# A nanobody against a helical face of ribosomal protein uL22

The nanobody covers a largely helical, hydrophobic surface on uL22, a protein of the large ribosomal subunit, here from Rhabditida. All structures and binding outcomes below come from a prediction model rather than from experiment.

Target sequence: MGKIHYSKQPENSTKSCKARGSDLRVHFKNTHETAQAIKHMPLKRAIRFLENVKEKKEIVPFRKFNHRVGRKAQTKAWGHTQGRWPKKSAEFLLQLLRLVIF

Starting nanobody, numbered sequentially along the chain: QVQLQESGGGLVQAGGSLRLSCTVSGRISGNSAMGWFRQAAGKGREFVAAMIWEFGLAYHTDSVKGRFTISKDSAKNTMYLQMNSLKPEDTAVYYCAHQSELSRLLRPENYDNWGQGTQVTVSS

Modelled complex:
Amino acid sequence: MGKIHYSKQPENSTKSCKARGSDLRVHFKNTHETAQAIKHMPLKRAIRFLENVKEKKEIVPFRKFNHRVGRKAQTKAWGHTQGRWPKKSAEFLLQLLRLVIF
Amino acid sequence: QVQLQESGGGLVQAGGSLRLSCTVSGRISGNSAMGWFRQAAGKGREFVAAMIWEFGLAYHTDSVKGRFTISKDSAKNTMYLQMNSLKPEDTAVYYCAHQSELSRLLRPENYDNWGQGTQVTVSS
């Protein structure tokens, strides 16, 4: 037994949950919205888009997790109003695409 | 550990369509991938399409782009391959496969669970 340790190997340490919850993790809601934006893009376009998001040249529309997400002019390209530029999520997805596709 | 079962193969004329299904028993981790490979007679297994499961991000080999679409129904634990505009060169046994830890999607050796395959035959 004892093998059921979520990330952490579970209920063995009083502080394991805090370590897993580090602020350094890529935020799920931002990553979800970023992944949805590239879902139907050709690979080369997706890579360019993610690079442009990191530079705030293109925006990620926030459609599902949009509570208290500000309105931004760049979202007009998406026919939308709310969006962000989640740099960490864009970087994470870029690394993922490079690792698993190339 | 998951077990995979393909269905939906058959005989179809060129230009036709088929939808393959891959039903998965067991849990598909979000940090994993599912893929479709095919093997024509006398050849090795060739990558067709794959999906990174958590975000539904898909990649298709160039020869099937615009004709084949990988998709999923997470509630039914099922992956699909919609195949349109079929050509005789698409004739093969189609396999679904599962990669329990994300790795390079195009390499069949990186998939650790495989279905039994379903025959797709496209007549001219």
């Amino acid at each position: 037994m004892g093998k059921i340790h979520y990330s952490k190997q579970p209920e063995n340490s009083t502080k394991s949950c805090k370590a897993r919850g580090s602020d350094l993790r890529v935020h799920f809601k931002n990553t979800h919205e970023t992944a949805q934006a590239i879902k139907h893009m050709p690979l080369k376009r997706a890579i360019r888009f993610l690079e442009n998001v990191k530079e705030k040249k293109e925006i990620v529309p926030f459609r599902k997790f949009n509570h208290r997400v500000g309105r931004k002019a760049q979202t007009k390209a998406w026919g939308h109003t709310q969006g962000r530029w989640p740099k960490k999520s864009a970087e994470f997805l870029l690394q993922l695409l490079r690792l698993v596709i190339f | 550990q998951v077990q995979l079962q393909e269905s939906g193969g058959g005989l179809v004329q060129a230009g036709g369509s088929l939808r393959l299904s891959c039903t998965v028993s067991g849990r598909i981790s979000g940090n994993s991938a599912m893929g479709w490979f095919r093997q024509a007679a006398g050849k090795g297994r060739e990558f067709v399409a794959a999906m990174i499961w958590e975000f539904g991000l898909a990649y298709h080999t160039d020869s099937v782009k615009g004709r084949f679409t990988i998709s999923k129904d997470s509630a039914k634990n099922t992956m699909y391959l919609q195949m349109n505009s079929l050509k005789p060169e698409d004739t093969a046994v189609y396999y679904c496969a599962h990669q329990s830890e994300l790795s390079r999607l195009l390499r069949p050796e990186n998939y650790d669970n495989w279905g039994q395959g379903t025959q797709v035959t496209v007549s001219s």

In the binder's CDR2, I52 rests against target L96, E54 against F28, F55 against F28, T31, H32 and A35, L57 against A35 and I38, and Y59 against I101. In CDR3, R104 hydrogen-bonds to the backbone of target F102, and L105 pairs its backbone with that of target V100. Each candidate is made from the running best, initially this design.

## CDR2 and the target helices

The first candidate combines F55L in CDR2 with L102Y in CDR3, and predicted affinity decreases sharply. Leucine offers the target helix less surface than the F55 ring, while tyrosine enlarges a side chain that only grazes target L96 and V100. The model finds no reliable placement for the binder, and either change could be responsible.

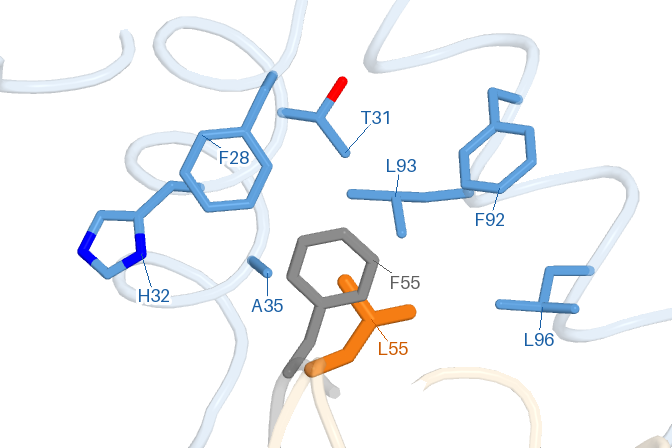
F55L is overlaid on the earlier pose, with the old side chain gray, the new one orange, and target residues including F28, T31, H32 and A35 blue. In every panel, a dashed line is a polar contact in that particular model; the text follows the consensus of the predictions, so the two can differ.

With L57D and L106Y, computed binding goes far down, leaving no dependable pose. Aspartate brings a charge to where leucine meets target A35 and I38, probably a costly place to shed water. Binder L106 only brushes target I101, but the tyrosine may also contribute.

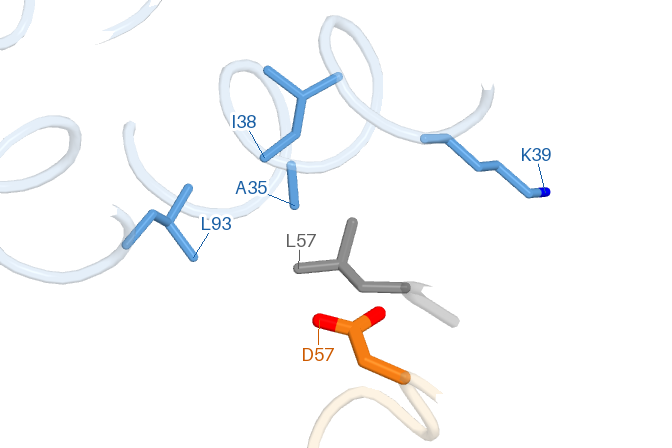
L57D is shown with target A35, I38, K39 and L93.

Next come G56E and R104K, and predicted affinity increases. Binder G56 hardly reaches target K39, whereas glutamate lies against it and forms a salt bridge. K104 still touches target F102, adds L99, and hydrogen-bonds to the backbone at R98 and L99 instead of F102. Binder F55 also gains target L96. Either the charge pair or the lysine's fit could explain the gain, and both changes enter the running best.

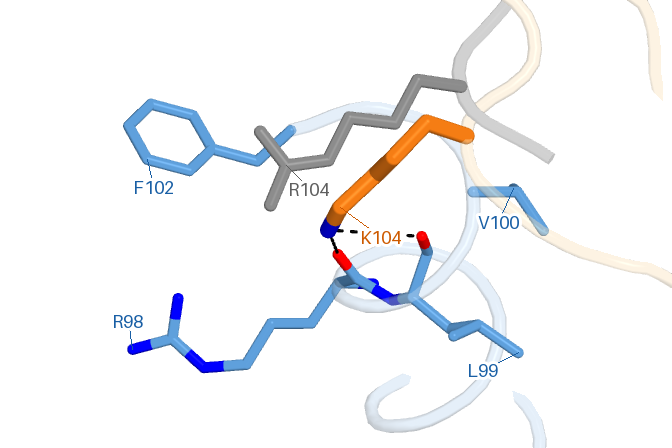
R104K is shown with target R98, L99, V100 and F102.

The candidate carrying F55R and L105S is far less likely to bind, by the model, and cannot be placed with confidence. Arginine replaces a ring now lying against target T31, A35, F92 and L96. Serine could keep the backbone bond to target V100 but offers little hydrophobic surface. Both changes plausibly weaken nonpolar packing.

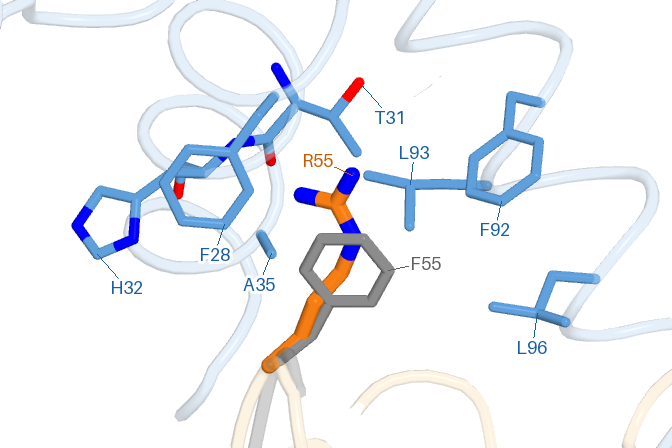
F55R is overlaid on the earlier pose near target T31, A35, F92 and L96.

## The surface around target L96 and V100

Pairing I52V in CDR2 with S103Y in CDR3 sends computed binding steeply down. Valine still reaches target L96, but tyrosine loses serine's light contact with target L99 and V100. The binder shifts, separating its F55, Y59 and L102 from target L96, I101 and V100, respectively. The damage thus seems to spread beyond the changed positions.

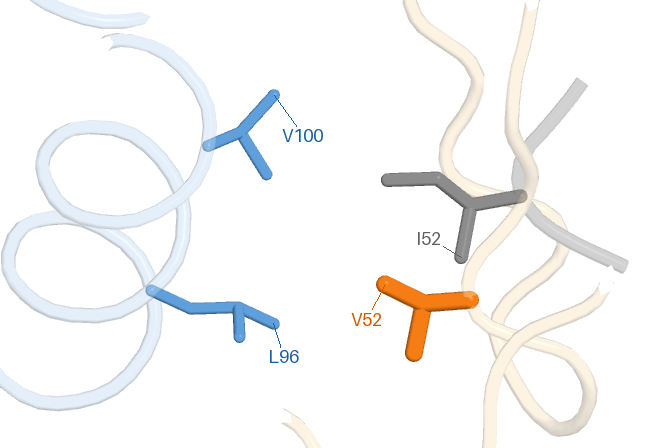
I52V is shown with target L96 and V100.

When S103Y comes with L102S, predicted affinity decreases greatly and no clear pose emerges. Serine removes the leucine that covers target V100 in the running best. Both candidates with binder Y103 fare badly, suggesting that a large ring fits poorly there, though neither tests it alone.

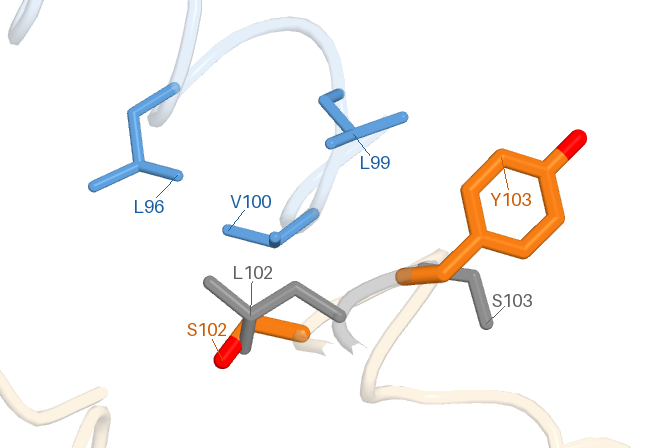
S103Y and L102S are overlaid on the earlier pose beside target L96, L99 and V100.

L102M with K104F makes the nanobody much less likely to bind, by the model, and its placement is uncertain. Methionine preserves hydrophobic character near target V100, but phenylalanine's side chain cannot donate lysine's hydrogen bonds to the target backbone. That loss is a plausible cause, although leucine's branched shape may matter too.

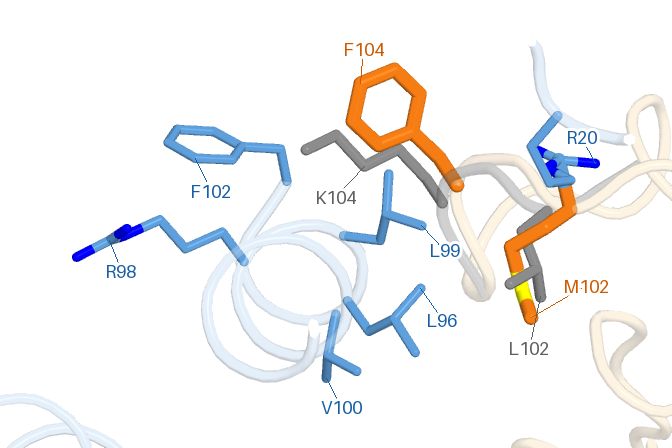
K104F and L102M are shown with target L96, R98, L99, V100 and F102.

For I52V with L105P, computed binding goes down sharply, again without a trustworthy pose. Proline has no amide hydrogen and constrains the chain, so it probably disrupts backbone pairing with target V100. Valine also trims the side chain facing target L96.

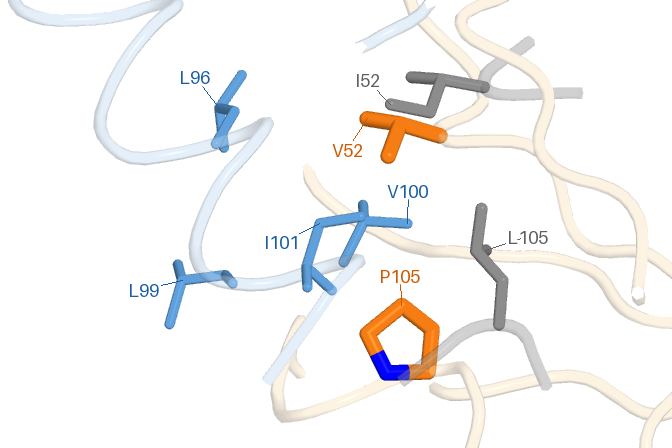
L105P and I52V are shown with target L96, L99, V100 and I101.

## The helix ends near target K39 and F102

The next candidate carries L57I and K104Q, and predicted affinity decreases. Isoleucine keeps target I38 but loses A35. Neutral glutamine merely skims target L99 and V100, without lysine's hydrogen bonds. A positive side chain may suit this site because backbone carbonyls are exposed at the end of a helix.

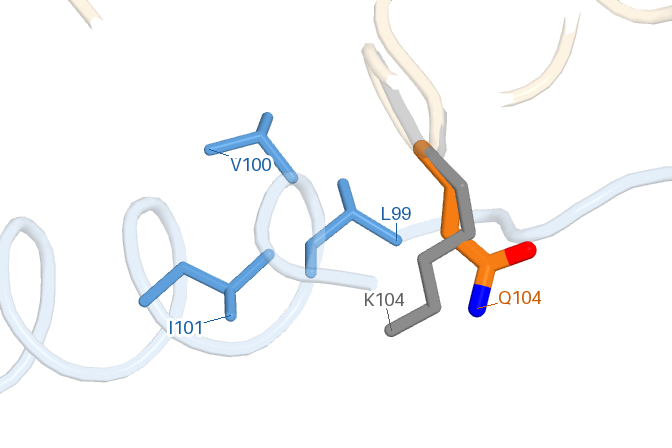
K104Q is shown near target L99, V100 and I101, with the old binder overlaid on the new pose.

With E56D and L105I, the nanobody is less likely to bind, by the model. Aspartate retains the salt bridge to target K39, while isoleucine keeps the backbone bond to target V100 and adds contact with I101. The contacts do not explain this decline.

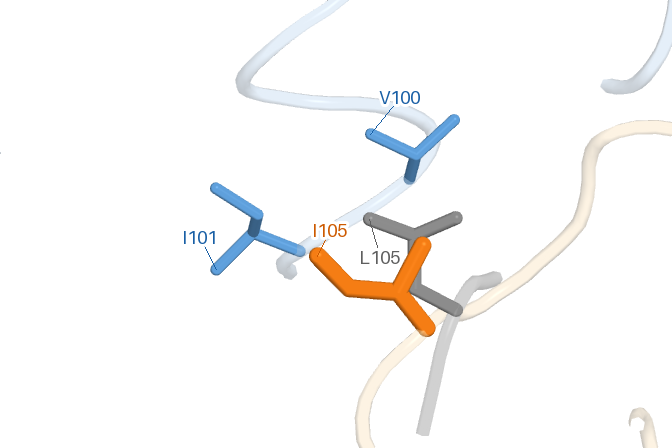
L105I is shown with target V100 and I101.

E56P and L57F change neighbouring CDR2 residues, and computed binding goes down. The binder adopts a different pose: proline meets target S7 and Q9, and phenylalanine lies on target L96 and V100 instead of A35 and I38. These contacts apparently fail to make up for the old arrangement and its salt bridge to target K39.

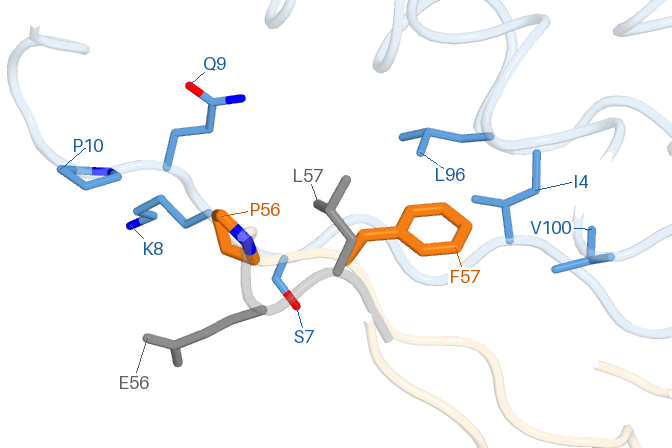
L57F and E56P are shown near target S7, Q9, L96 and V100, with the old binder overlaid on the new pose.

Combining E54L with K104D greatly decreases predicted affinity and leaves the pose unresolved. Binder E54 has only a glancing contact with target F28 to lose. Aspartate at 104, however, reverses the charge facing the target's carbonyls and cannot donate side-chain hydrogen bonds to them, making it the likelier cause.

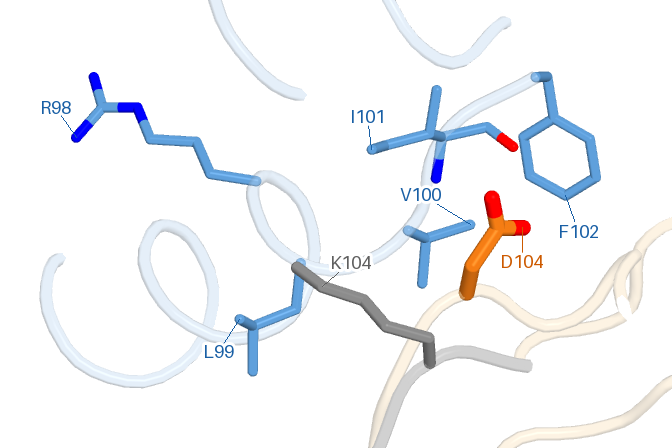
K104D is shown with target R98, L99, V100, I101 and F102.

## CDR1 and CDR3

With N31L in CDR1 and S103N in CDR3, computed binding goes up. Binder N31 has no lasting partner, whereas leucine reaches target C17. N103 touches target L99 and V100 as lightly as serine does. The added hydrophobic contact is the visible difference, though its effect is not isolated. The running best takes both changes.

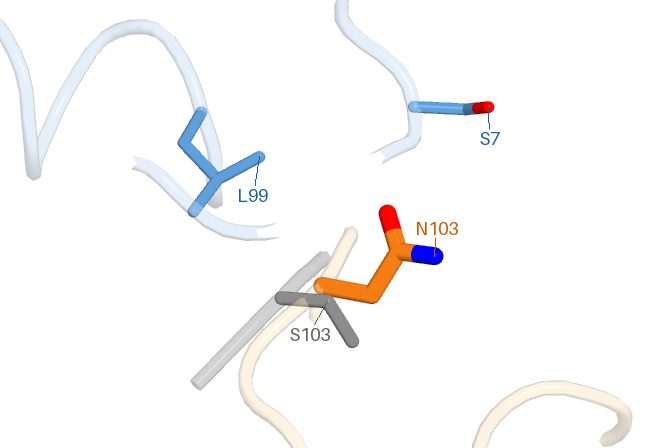
S103N is shown with target S7 and L99.

The reversal L31N, together with K104P, decreases predicted affinity. Contact with target C17 disappears and the binder shifts. Lysine in the running best hydrogen-bonds to the backbone of target R98, L99 and F102, whereas proline only brushes L99 and V100. Either loss could matter.

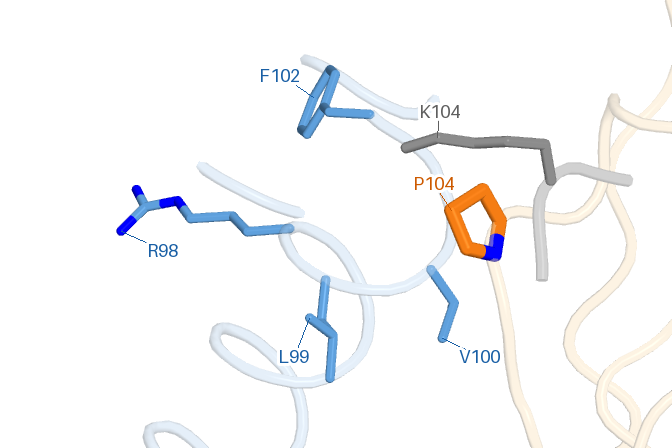
K104P is shown with target R98, L99, V100 and F102.

A candidate with L31E and L105I is far less likely to bind, by the model. Glutamate gives up target C17, while isoleucine again keeps the bond to target V100 and adds I101. As the pose moves, binder K104 loses its hydrogen bond to target R98 and its packing against L99 and V100. Keeping the backbone pairing therefore appears insufficient by itself.

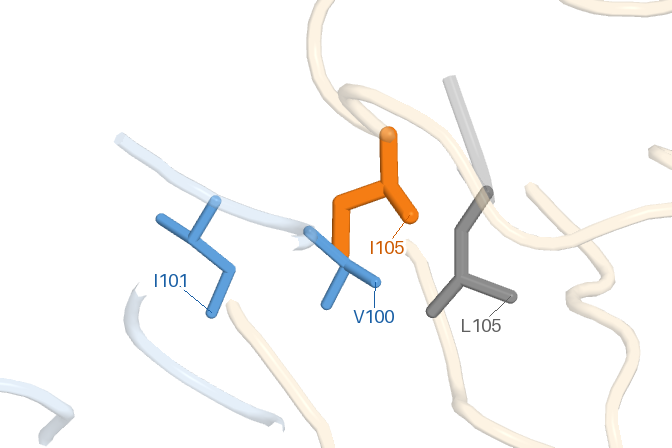
L105I is shown beside target V100 and I101.

## The patch at target L97 and I101

Changing the binder by Y59S and E101T brings computed binding down. Serine loses the contacts that the tyrosine ring makes with target L97 and I101. Binder position 101 has no stable target contact in either form, so the missing ring is the more direct explanation.

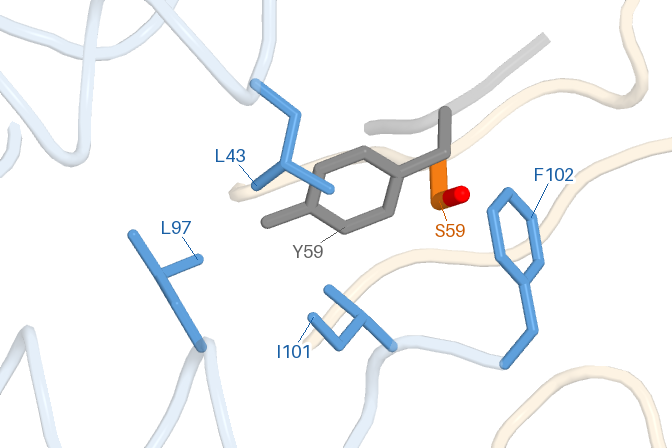
Y59S is shown with target L43, L97, I101 and F102.

With Y59F and L106S, predicted affinity increases. Phenylalanine keeps the ring against target L97 and I101, suggesting that the hydroxyl is dispensable. Neither residue at binder position 106 steadily engages the target. The pose adjusts so that binder L31 meets target F92 and binder L57 reaches K39. Meanwhile, binder F55 leaves target F92, and K104 loses its bonds to target R98 and L99. This exchange does not reveal which change helps, and both are kept.

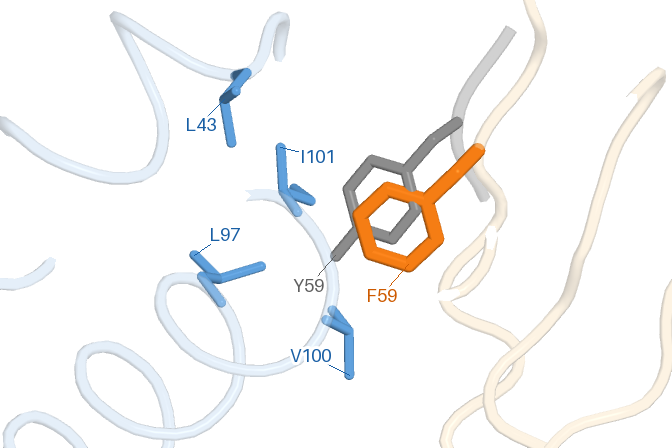
Y59F is shown with target L43, L97, V100 and I101.

## The whole interface

The best design overall carries N31L, G56E, Y59F, S103N, R104K and L106S. Its predicted affinity is far above that of the start, and the model is confident in its interface.

Final sequence: QVQLQESGGGLVQAGGSLRLSCTVSGRISGLSAMGWFRQAAGKGREFVAAMIWEFELAFHTDSVKGRFTISKDSAKNTMYLQMNSLKPEDTAVYYCAHQSELNKLSRPENYDNWGQGTQVTVSS

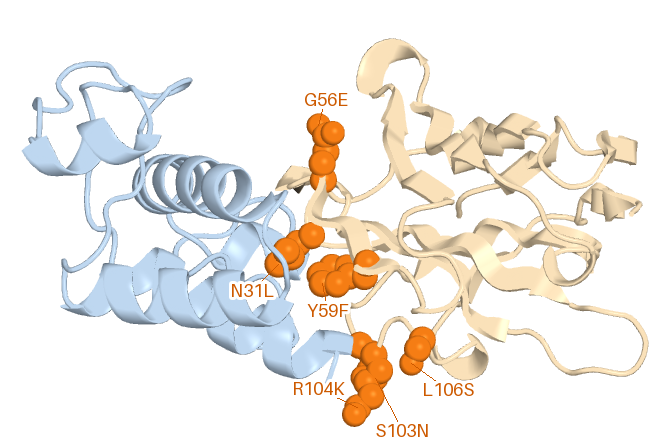
The final complex shows the target in pale blue and the binder in pale orange, with side chains that differ from the start as orange spheres.

The predictions favor a hydrophobic centre flanked by polar anchors, although paired changes leave each individual preference an inference. In the binder's CDR2, that means I52 against target L96, aromatic F55 against T31, H32 and A35, L57 against A35 and I38, and aromatic F59 against L97 and I101. Binder L31 and L102 extend this cover to target F92, L96 and V100.

The favored anchors are glutamate at binder position 56 opposite target K39, a positive hydrogen-bond donor at 104 facing the target's terminal backbone, and leucine at 105 pairing with the backbone of target V100.

The predictions disfavor candidates that put charge at binder positions 55 or 57, remove the ring at 55 or 59, shorten I52, place a bulky ring at 103, lose the positive charge at 104, or replace leucine at 102 or 105, even with a similar side chain.